# Mutations at the interface of a helical minibinder and RlpA

The site on the endolytic peptidoglycan transglycosylase RlpA poses a mixed chemical problem. Lysines and arginines lie among aromatic rings, often on loops, so a binder must accommodate positive charge while covering nonpolar surface.

Target sequence: MFSPRMKFRQWAVLGTCLLAVVSCAKTETTNLHNTPPVLLNQHVKQQSGEIGKASYYADKYQGRKTASGQRYDKNKRTAAHRTLSFGTRVKVTNLANNKSVVVTINDRGPYSKGRIIDLSRSAFSAIGNTSSGILKVKVETLN

Starting minibinder, 65 residues: DLEKALKDFRKEFENTFKNMLMPYRDKVEEAGGKNLEEKREEFIEQVKEFLRVSRKMLEKILAAA

Co-folded model of the target and the binder:
């Protein structure tokens, strides 16, 4: 009880029990909470991209340290994404005009509802007008 | 290695939250008392989402250990 190693082992066992409880909590085999497209075959028109809103950094954040530790440079092709690994290259397509730009993820966010990526000013300008503030985009990871 | 992954996660978490605070403070200062409740609510919603995503990332790190 007073041993830190005993405490650690107890937590590991509890973690395993939590997984078992979750598995037994429902009779459903998969927890697909959406419509089960079931076996989407060749009739799927969906593309493998994330769709949402894009914005860009205000100029006053020039030189500010990003979540990756790199500094934001409005002239470089970089972006913020909630979960993609830093260094990931993505193609961002403006759905209104089909222009696209390739950016490298080096920051985290945005966390506003519906916004999926924040672009550097140069990247945003390559695919849209900064006066619009917001673009509807598709984000695709490059392989 | 778990210790390194947790250290990297902590750094990323701290930098991200710090970067969320500055825009909020700027907006509140610029508003001069106007729509303060709305701006606060927007910020709280963003923090909730940040925490939700961060928890999922942490869960993945712990599950890989």
């Amino acid at each position: 009880m007073f041993s830190p190693r005993m405490k650690f082992r107890q937590w590991a066992v509890l973690g395993t029990c939590l997984l078992a409880v979750v598995s037994c909590a429902k009779t459903e085999t998969t927890n697909l909470h959406n419509t089960p497209p079931v076996l989407l075959n060749q009739h799927v028109k969906q593309q493998s991209g994330e769709i949402g809103k894009a914005s860009y950094y205000a100029d006053k954040y020039q030189g500010r340290k990003t979540a990756s530790g790199q500094r934001y440079d409005k002239n470089k092709r970089t972006a913020a994404h909630r979960t993609l690994s830093f260094g990931t290259r993505v193609k961002v397509t403006n759905l209104a005009n089909n222009k696209s730009v390739v950016v490298t993820i080096n920051d985290r966010g945005p966390y506003s509802k519906g916004r999926i990526i924040d672009l550097s000013r140069s990247a945003f300008s390559a695919i849209g007008n900064t006066s619009s503030g917001i673009l509807k985009v598709k984000v695709e990871t490059l392989n | 290695d778990l210790e390194k992954a947790l250290k990297d996660f902590r750094k990323e978490f701290e930098n991200t939250f710090k970067n969320m605070l500055m825009p909020y403070r700027d907006k509140v200062e610029e508003a001069g008392g106007k729509n303060l409740e709305e701006k606060r609510e927007e910020f709280i919603e963003q923090v909730k989402e940040f925490l939700r995503v961060s928890r999922k990332m942490l869960e993945k790190i712990l599950a890989a250990a």

All structures and outcomes described here are computed predictions, and none is an experimental measurement.

In the starting design, binder helix 1 forms salt bridges from E12 to target R108 and from D26 to target K60, while its N19 hydrogen-bonds to the backbone of target K65. On helix 2, E49 pairs with target R82. Both helices meet target Y111. Below, residues belong to the binder unless assigned to the target, and each mutant is built on and compared with the baseline, the best design so far.

## 1. F50V

F50V greatly reduces predicted binding and is discarded. F50, on helix 2, rests against target Y111, whereas the valine mutant cannot be placed reliably on the target. A short, branched side chain probably cannot replace the phenyl ring's broad surface.

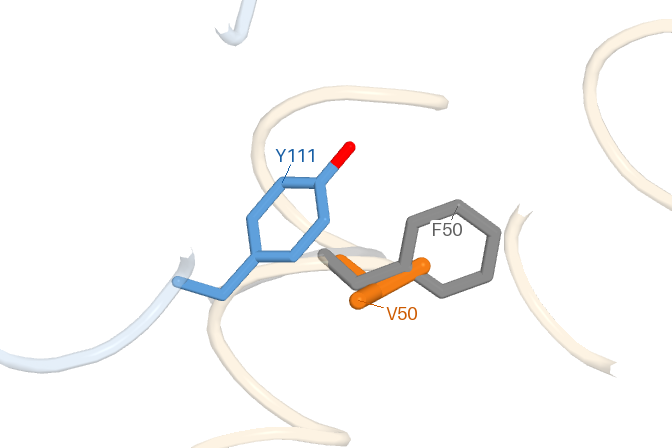
F50V laid onto the baseline pose beside target Y111, with the old side chain gray, the new one orange and the target blue. Dashes in these pictures mark polar contacts in a single prediction; the text follows the consensus of the predictions, so the two can differ.

## 2. Q46E

Predicted affinity increases with Q46E, which enters the baseline. This helix 2 position contacts target Y111 and S112 before and after, although the binder moves and P23 loses its packing with target Y61. Glutamate keeps glutamine's shape and adds a negative charge, which plausibly suits this basic site.

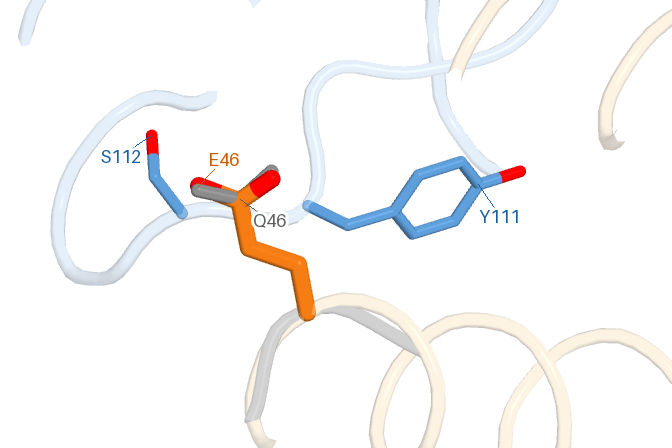
Q46E with target Y111 and S112, the old binder overlaid on the new pose.

## 3. F50L

The F50L mutant is a far poorer predicted binder, so phenylalanine stays. Leucine still reaches target Y111, but nearby V53 no longer does. Together with F50V, this suggests that the position needs the size or flatness of a ring as well as hydrophobicity.

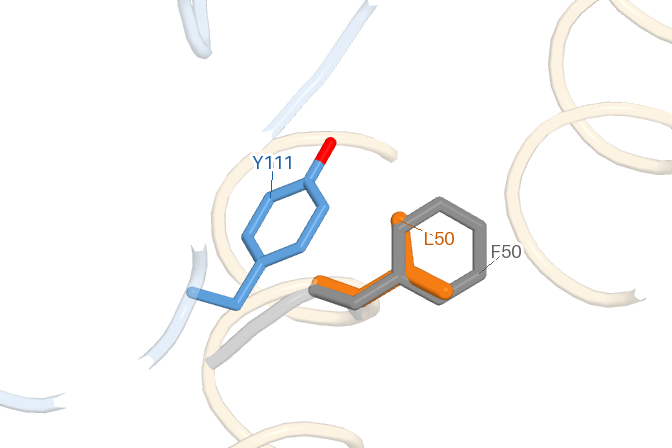
F50L beside target Y111.

## 4. K7R, E14R and N15L

Together, K7R, E14R and N15L improve predicted binding, and all three helix 1 mutations are carried forward. N15 contacts target A67, while L15, in an adjusted pose, also reaches target K65. Positions 7 and 14 have no consistent target partner in either design. Leucine may suit the alanine methyl and the lysine's hydrocarbon stem, but its contribution cannot be separated from that of the arginines.

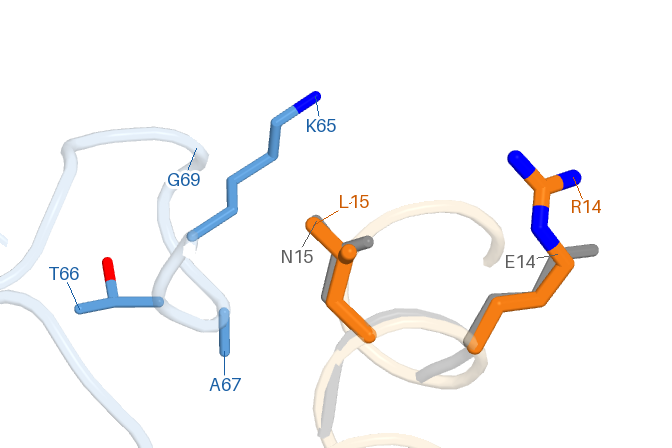
N15L and E14R with target K65, T66, A67 and G69, the old binder overlaid on the new pose.

## 5. L6P, M22I and L58I

The mutant with L6P, M22I and L58I ranks lower and is dropped. M22, on helix 1, spans target Y61 and R64, but I22 retains only the tyrosine as the binder moves. Positions 6 and 58 lack stable target contacts before and after. Isoleucine's shorter reach could be responsible, as could a proline disrupting helix 1.

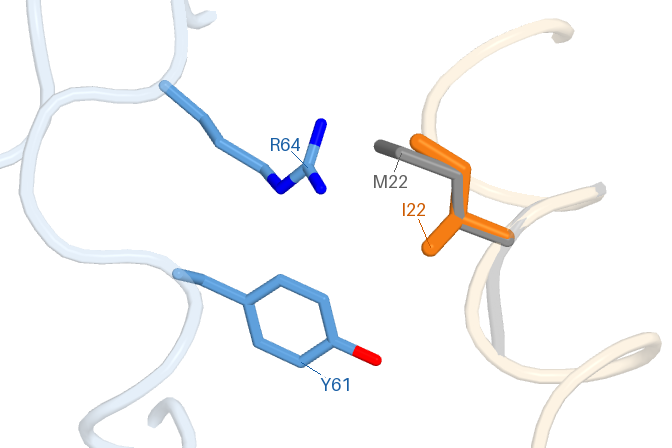
M22I with target Y61 and R64, the old binder overlaid on the new pose.

## 6. L6E, F9E and K48E

Predicted affinity decreases sharply with L6E, F9E and K48E, and the baseline stands. On helix 1, F9's contact with target L18 disappears, leaving E6 and E9 just grazing target A12 in an altered pose. Position 48, on helix 2, stays unengaged. Charging two hydrophobic positions may also destabilize the binder's fold, though no mutation is isolated.

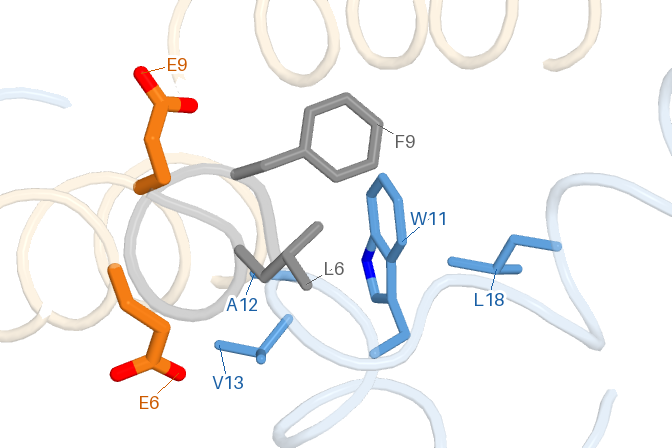
F9E and L6E with target W11, A12, V13 and L18.

## 7. E37K

E37K leaves predicted binding essentially unchanged and is not kept. The pose changes, but neither side chain at this helix 2 position engages the target consistently, which may explain why charge reversal is tolerated.

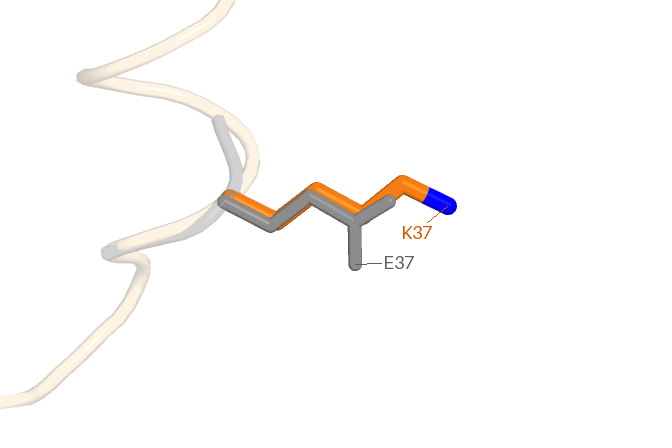
E37K, the old binder overlaid on the new pose, with no target residue close enough to draw.

## 8. L15I

L15I ranks about level with the baseline, which keeps leucine. Isoleucine holds target A67 but loses target K65, while repositioning brings R25 against target F8 and F43 against target W11. These gains may offset the loss, or either hydrophobic residue may simply suffice.

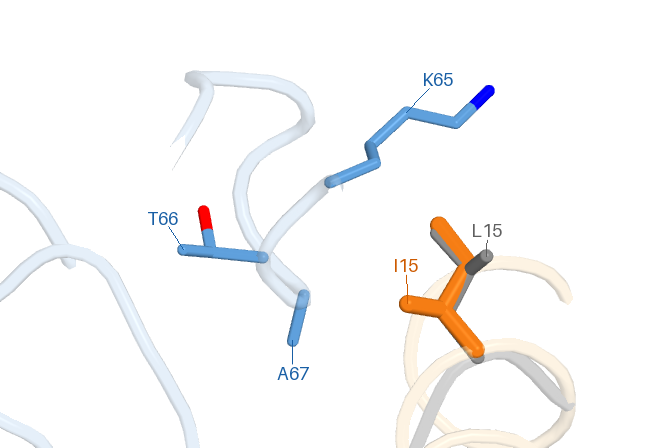
L15I with target K65, T66 and A67, the old binder overlaid on the new pose.

## 9. T16L

T16L is expected to hurt binding severely and is rejected. T16, on helix 1, sits against target R108 and Y111, and with leucine no dependable complex emerges. The larger side chain probably crowds this stretch of target loop, and losing the hydroxyl may also matter.

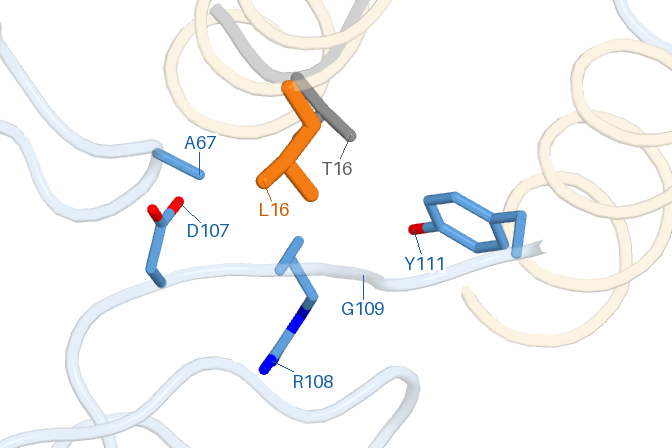
T16L laid onto the baseline pose with target A67, D107, R108, G109 and Y111.

## 10. F9N, F13W and F50E

Combining F9N, F13W and F50E gives a much poorer predicted binder, which is set aside. In the baseline, F9 meets target L18 and F50 meets target Y111, while F13, on helix 1, has no regular target partner. The mutant's placement is too uncertain to assign contacts. Earlier mutants suggest that losing F50 could be enough, although the other mutations may contribute.

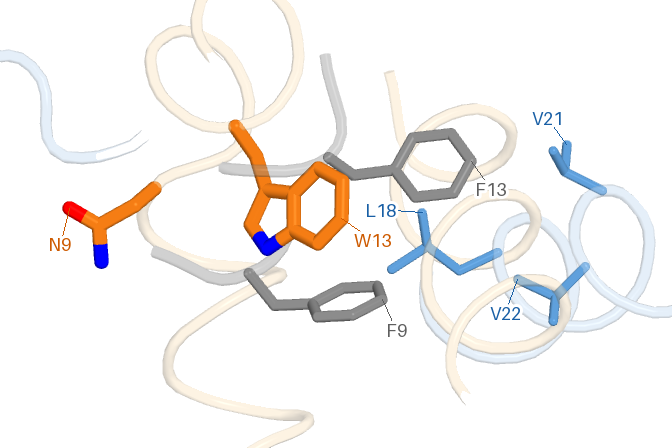
F13W and F9N laid onto the baseline pose with target L18, V21 and V22.

## 11. R55H

Predicted affinity holds roughly steady with R55H, and arginine remains. R55, on helix 2, contacts target V22, whereas histidine finds no lasting partner in the new pose. That contact, outside the main site, appears dispensable.

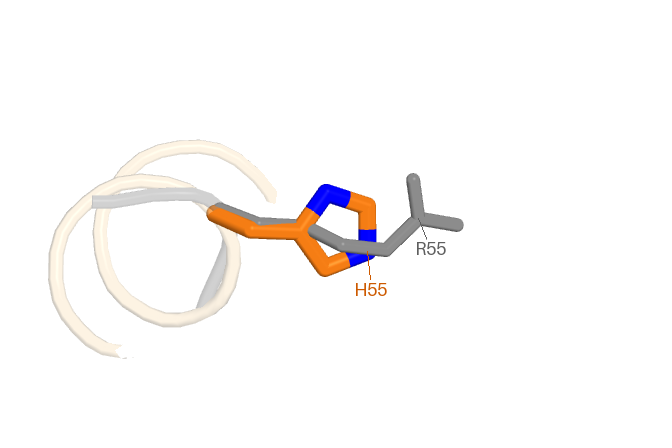
R55H, the old binder overlaid on the new pose, with no target residue within drawing range.

## 12. E12A

E12A makes little difference to predicted binding and is not adopted. Alanine keeps the contact with target F86 but gives up both packing and the salt bridge with target R108. As the binder resettles, L15 gains target T66. Either the salt bridge contributes little, as is common near solvent, or the new contact compensates.

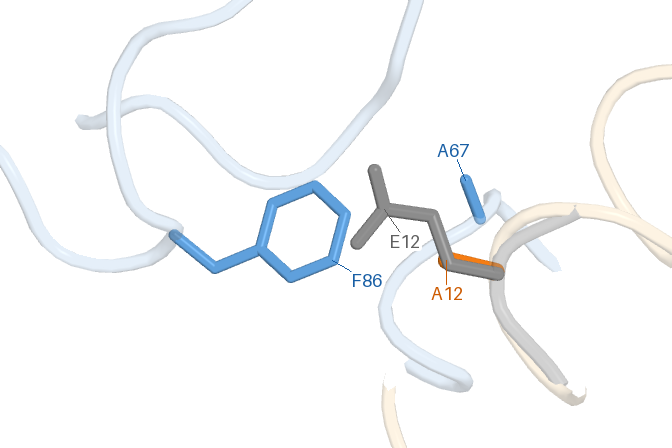
E12A with target A67 and F86, the old binder overlaid on the new pose.

## 13. E12D, M22D and E46N

With E12D, M22D and E46N, predicted binding is reduced, so none is retained. Despite a changed pose, D12 preserves the contact with target F86 and the salt bridge to target R108, and N46 still meets target Y111 and S112. D22, however, only brushes target Y61 and R64. The loss of methionine's long nonpolar chain is a plausible cause, but so is the loss of charge at position 46.

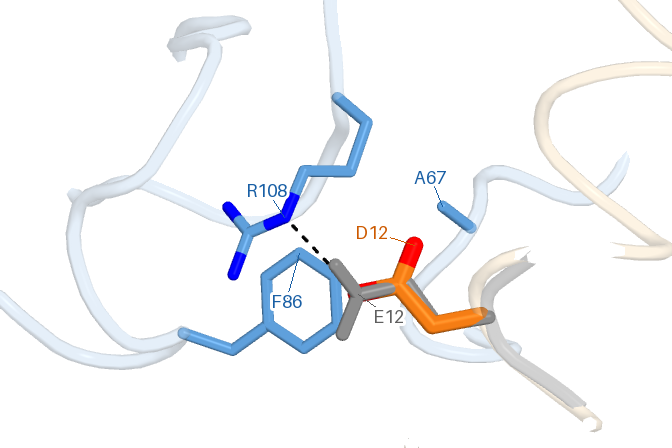
E12D with target A67, F86 and R108, the old binder overlaid on the new pose.

## 14. M57F

The M57F mutant is a comparable predicted binder and does not replace the baseline. M57, on helix 2, skims target R82 and R108, while phenylalanine makes no persistent contact. The binder moves and E59 reaches target V21, an exchange of peripheral contacts that seems to matter little.

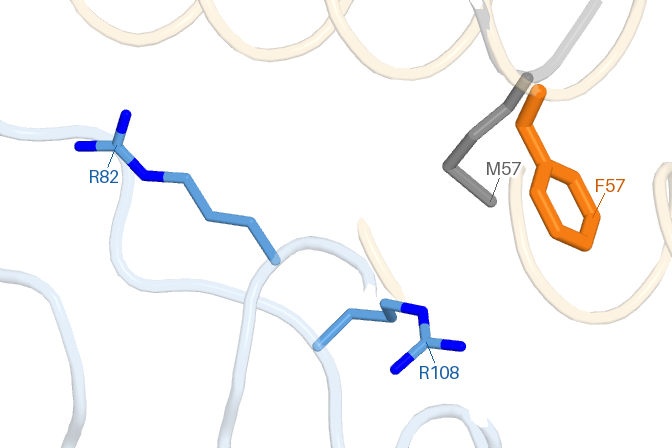
M57F with target R82 and R108.

## 15. P23V

P23V ranks higher and becomes the baseline. Proline makes only glancing contact with target Y61, whereas valine settles against it in an adjusted pose. Valine offers the ring a nonpolar surface and restores a backbone amide hydrogen, so closer packing and a more regular helix 1 may both contribute.

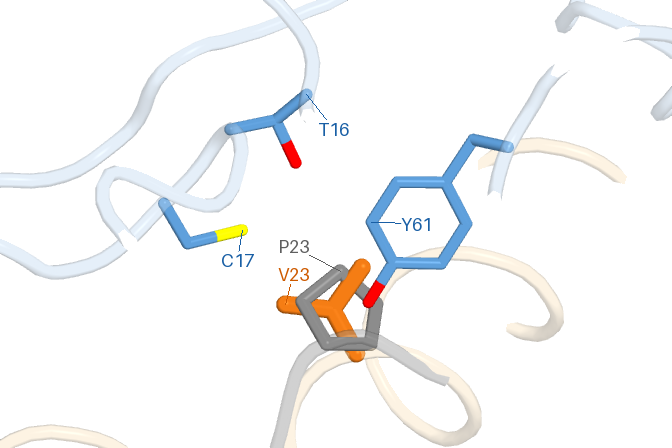
P23V with target T16, C17 and Y61, the old binder overlaid on the new pose.

## 16. K11M

K11M is expected neither to help nor to hurt appreciably, and lysine stays. K11, on helix 1, lies at the fringe of target S68 and G69, and methionine loses that light contact as the binder moves. The position probably adds little to the interface.

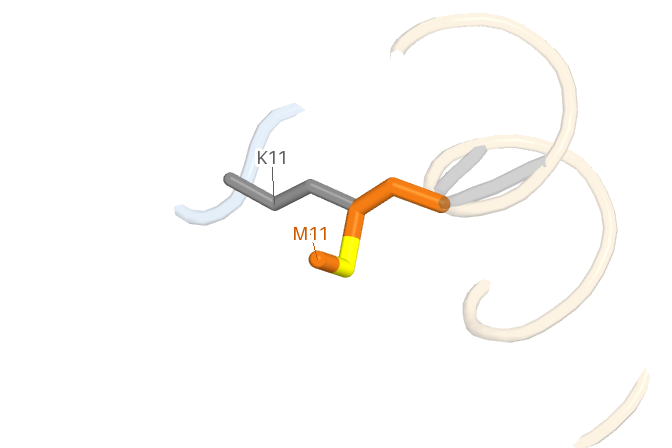
K11M, the old binder overlaid on the new pose, with no target residue near enough to show.

## The resulting design and what the site favors

The best design is mutant 15, which carries K7R, E14R, N15L, P23V and Q46E. It ranks far higher than the starting design, and its interface is predicted with confidence.

Final sequence: DLEKALRDFRKEFRLTFKNMLMVYRDKVEEAGGKNLEEKREEFIEEVKEFLRVSRKMLEKILAAA

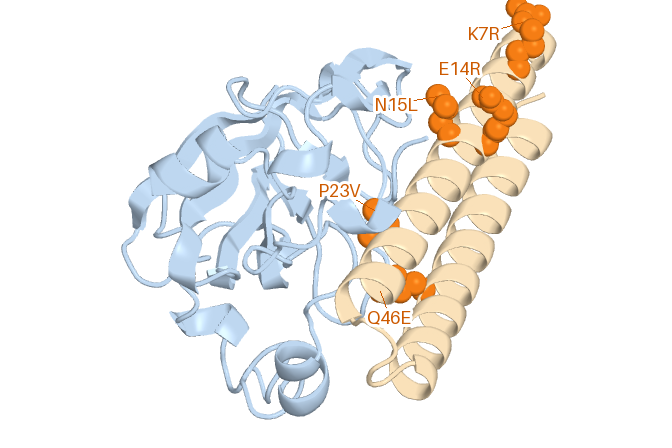
The whole final complex, with the target pale blue, the binder pale orange and side chains that differ from the start as orange spheres.

The predictions favor a binder that surrounds target Y111 from both helices, using T16, M20, E46, E49, F50 and V53. The clearest preferences are for an aromatic ring at position 50, compact threonine over leucine at 16, and glutamate over glutamine at 46. Along helix 1, they favor nonpolar side chains, notably valine at 23 against target Y61. Combined mutations also suggest a hydrophobic residue at 15 beside target A67 and a long one at 22 spanning target Y61 and R64.

Polar contacts complete the modelled interface: D26 and E30 pair with target K60, E49 pairs with target R82, and N19 bonds to the backbone of target K65. These binder positions are untested, as is R52, whose positive charge remains near target R82. Not every salt bridge appears necessary, since position 12 tolerates alanine.

The predictions disfavor aliphatic replacements for F50 and added bulk at 16, and they rank combinations lower that put proline or charge at 6, polar residues at 9 or shorter side chains at 22. The peripheral mutations tried at 11, 37, 55 and 57 offer no clear predicted gain.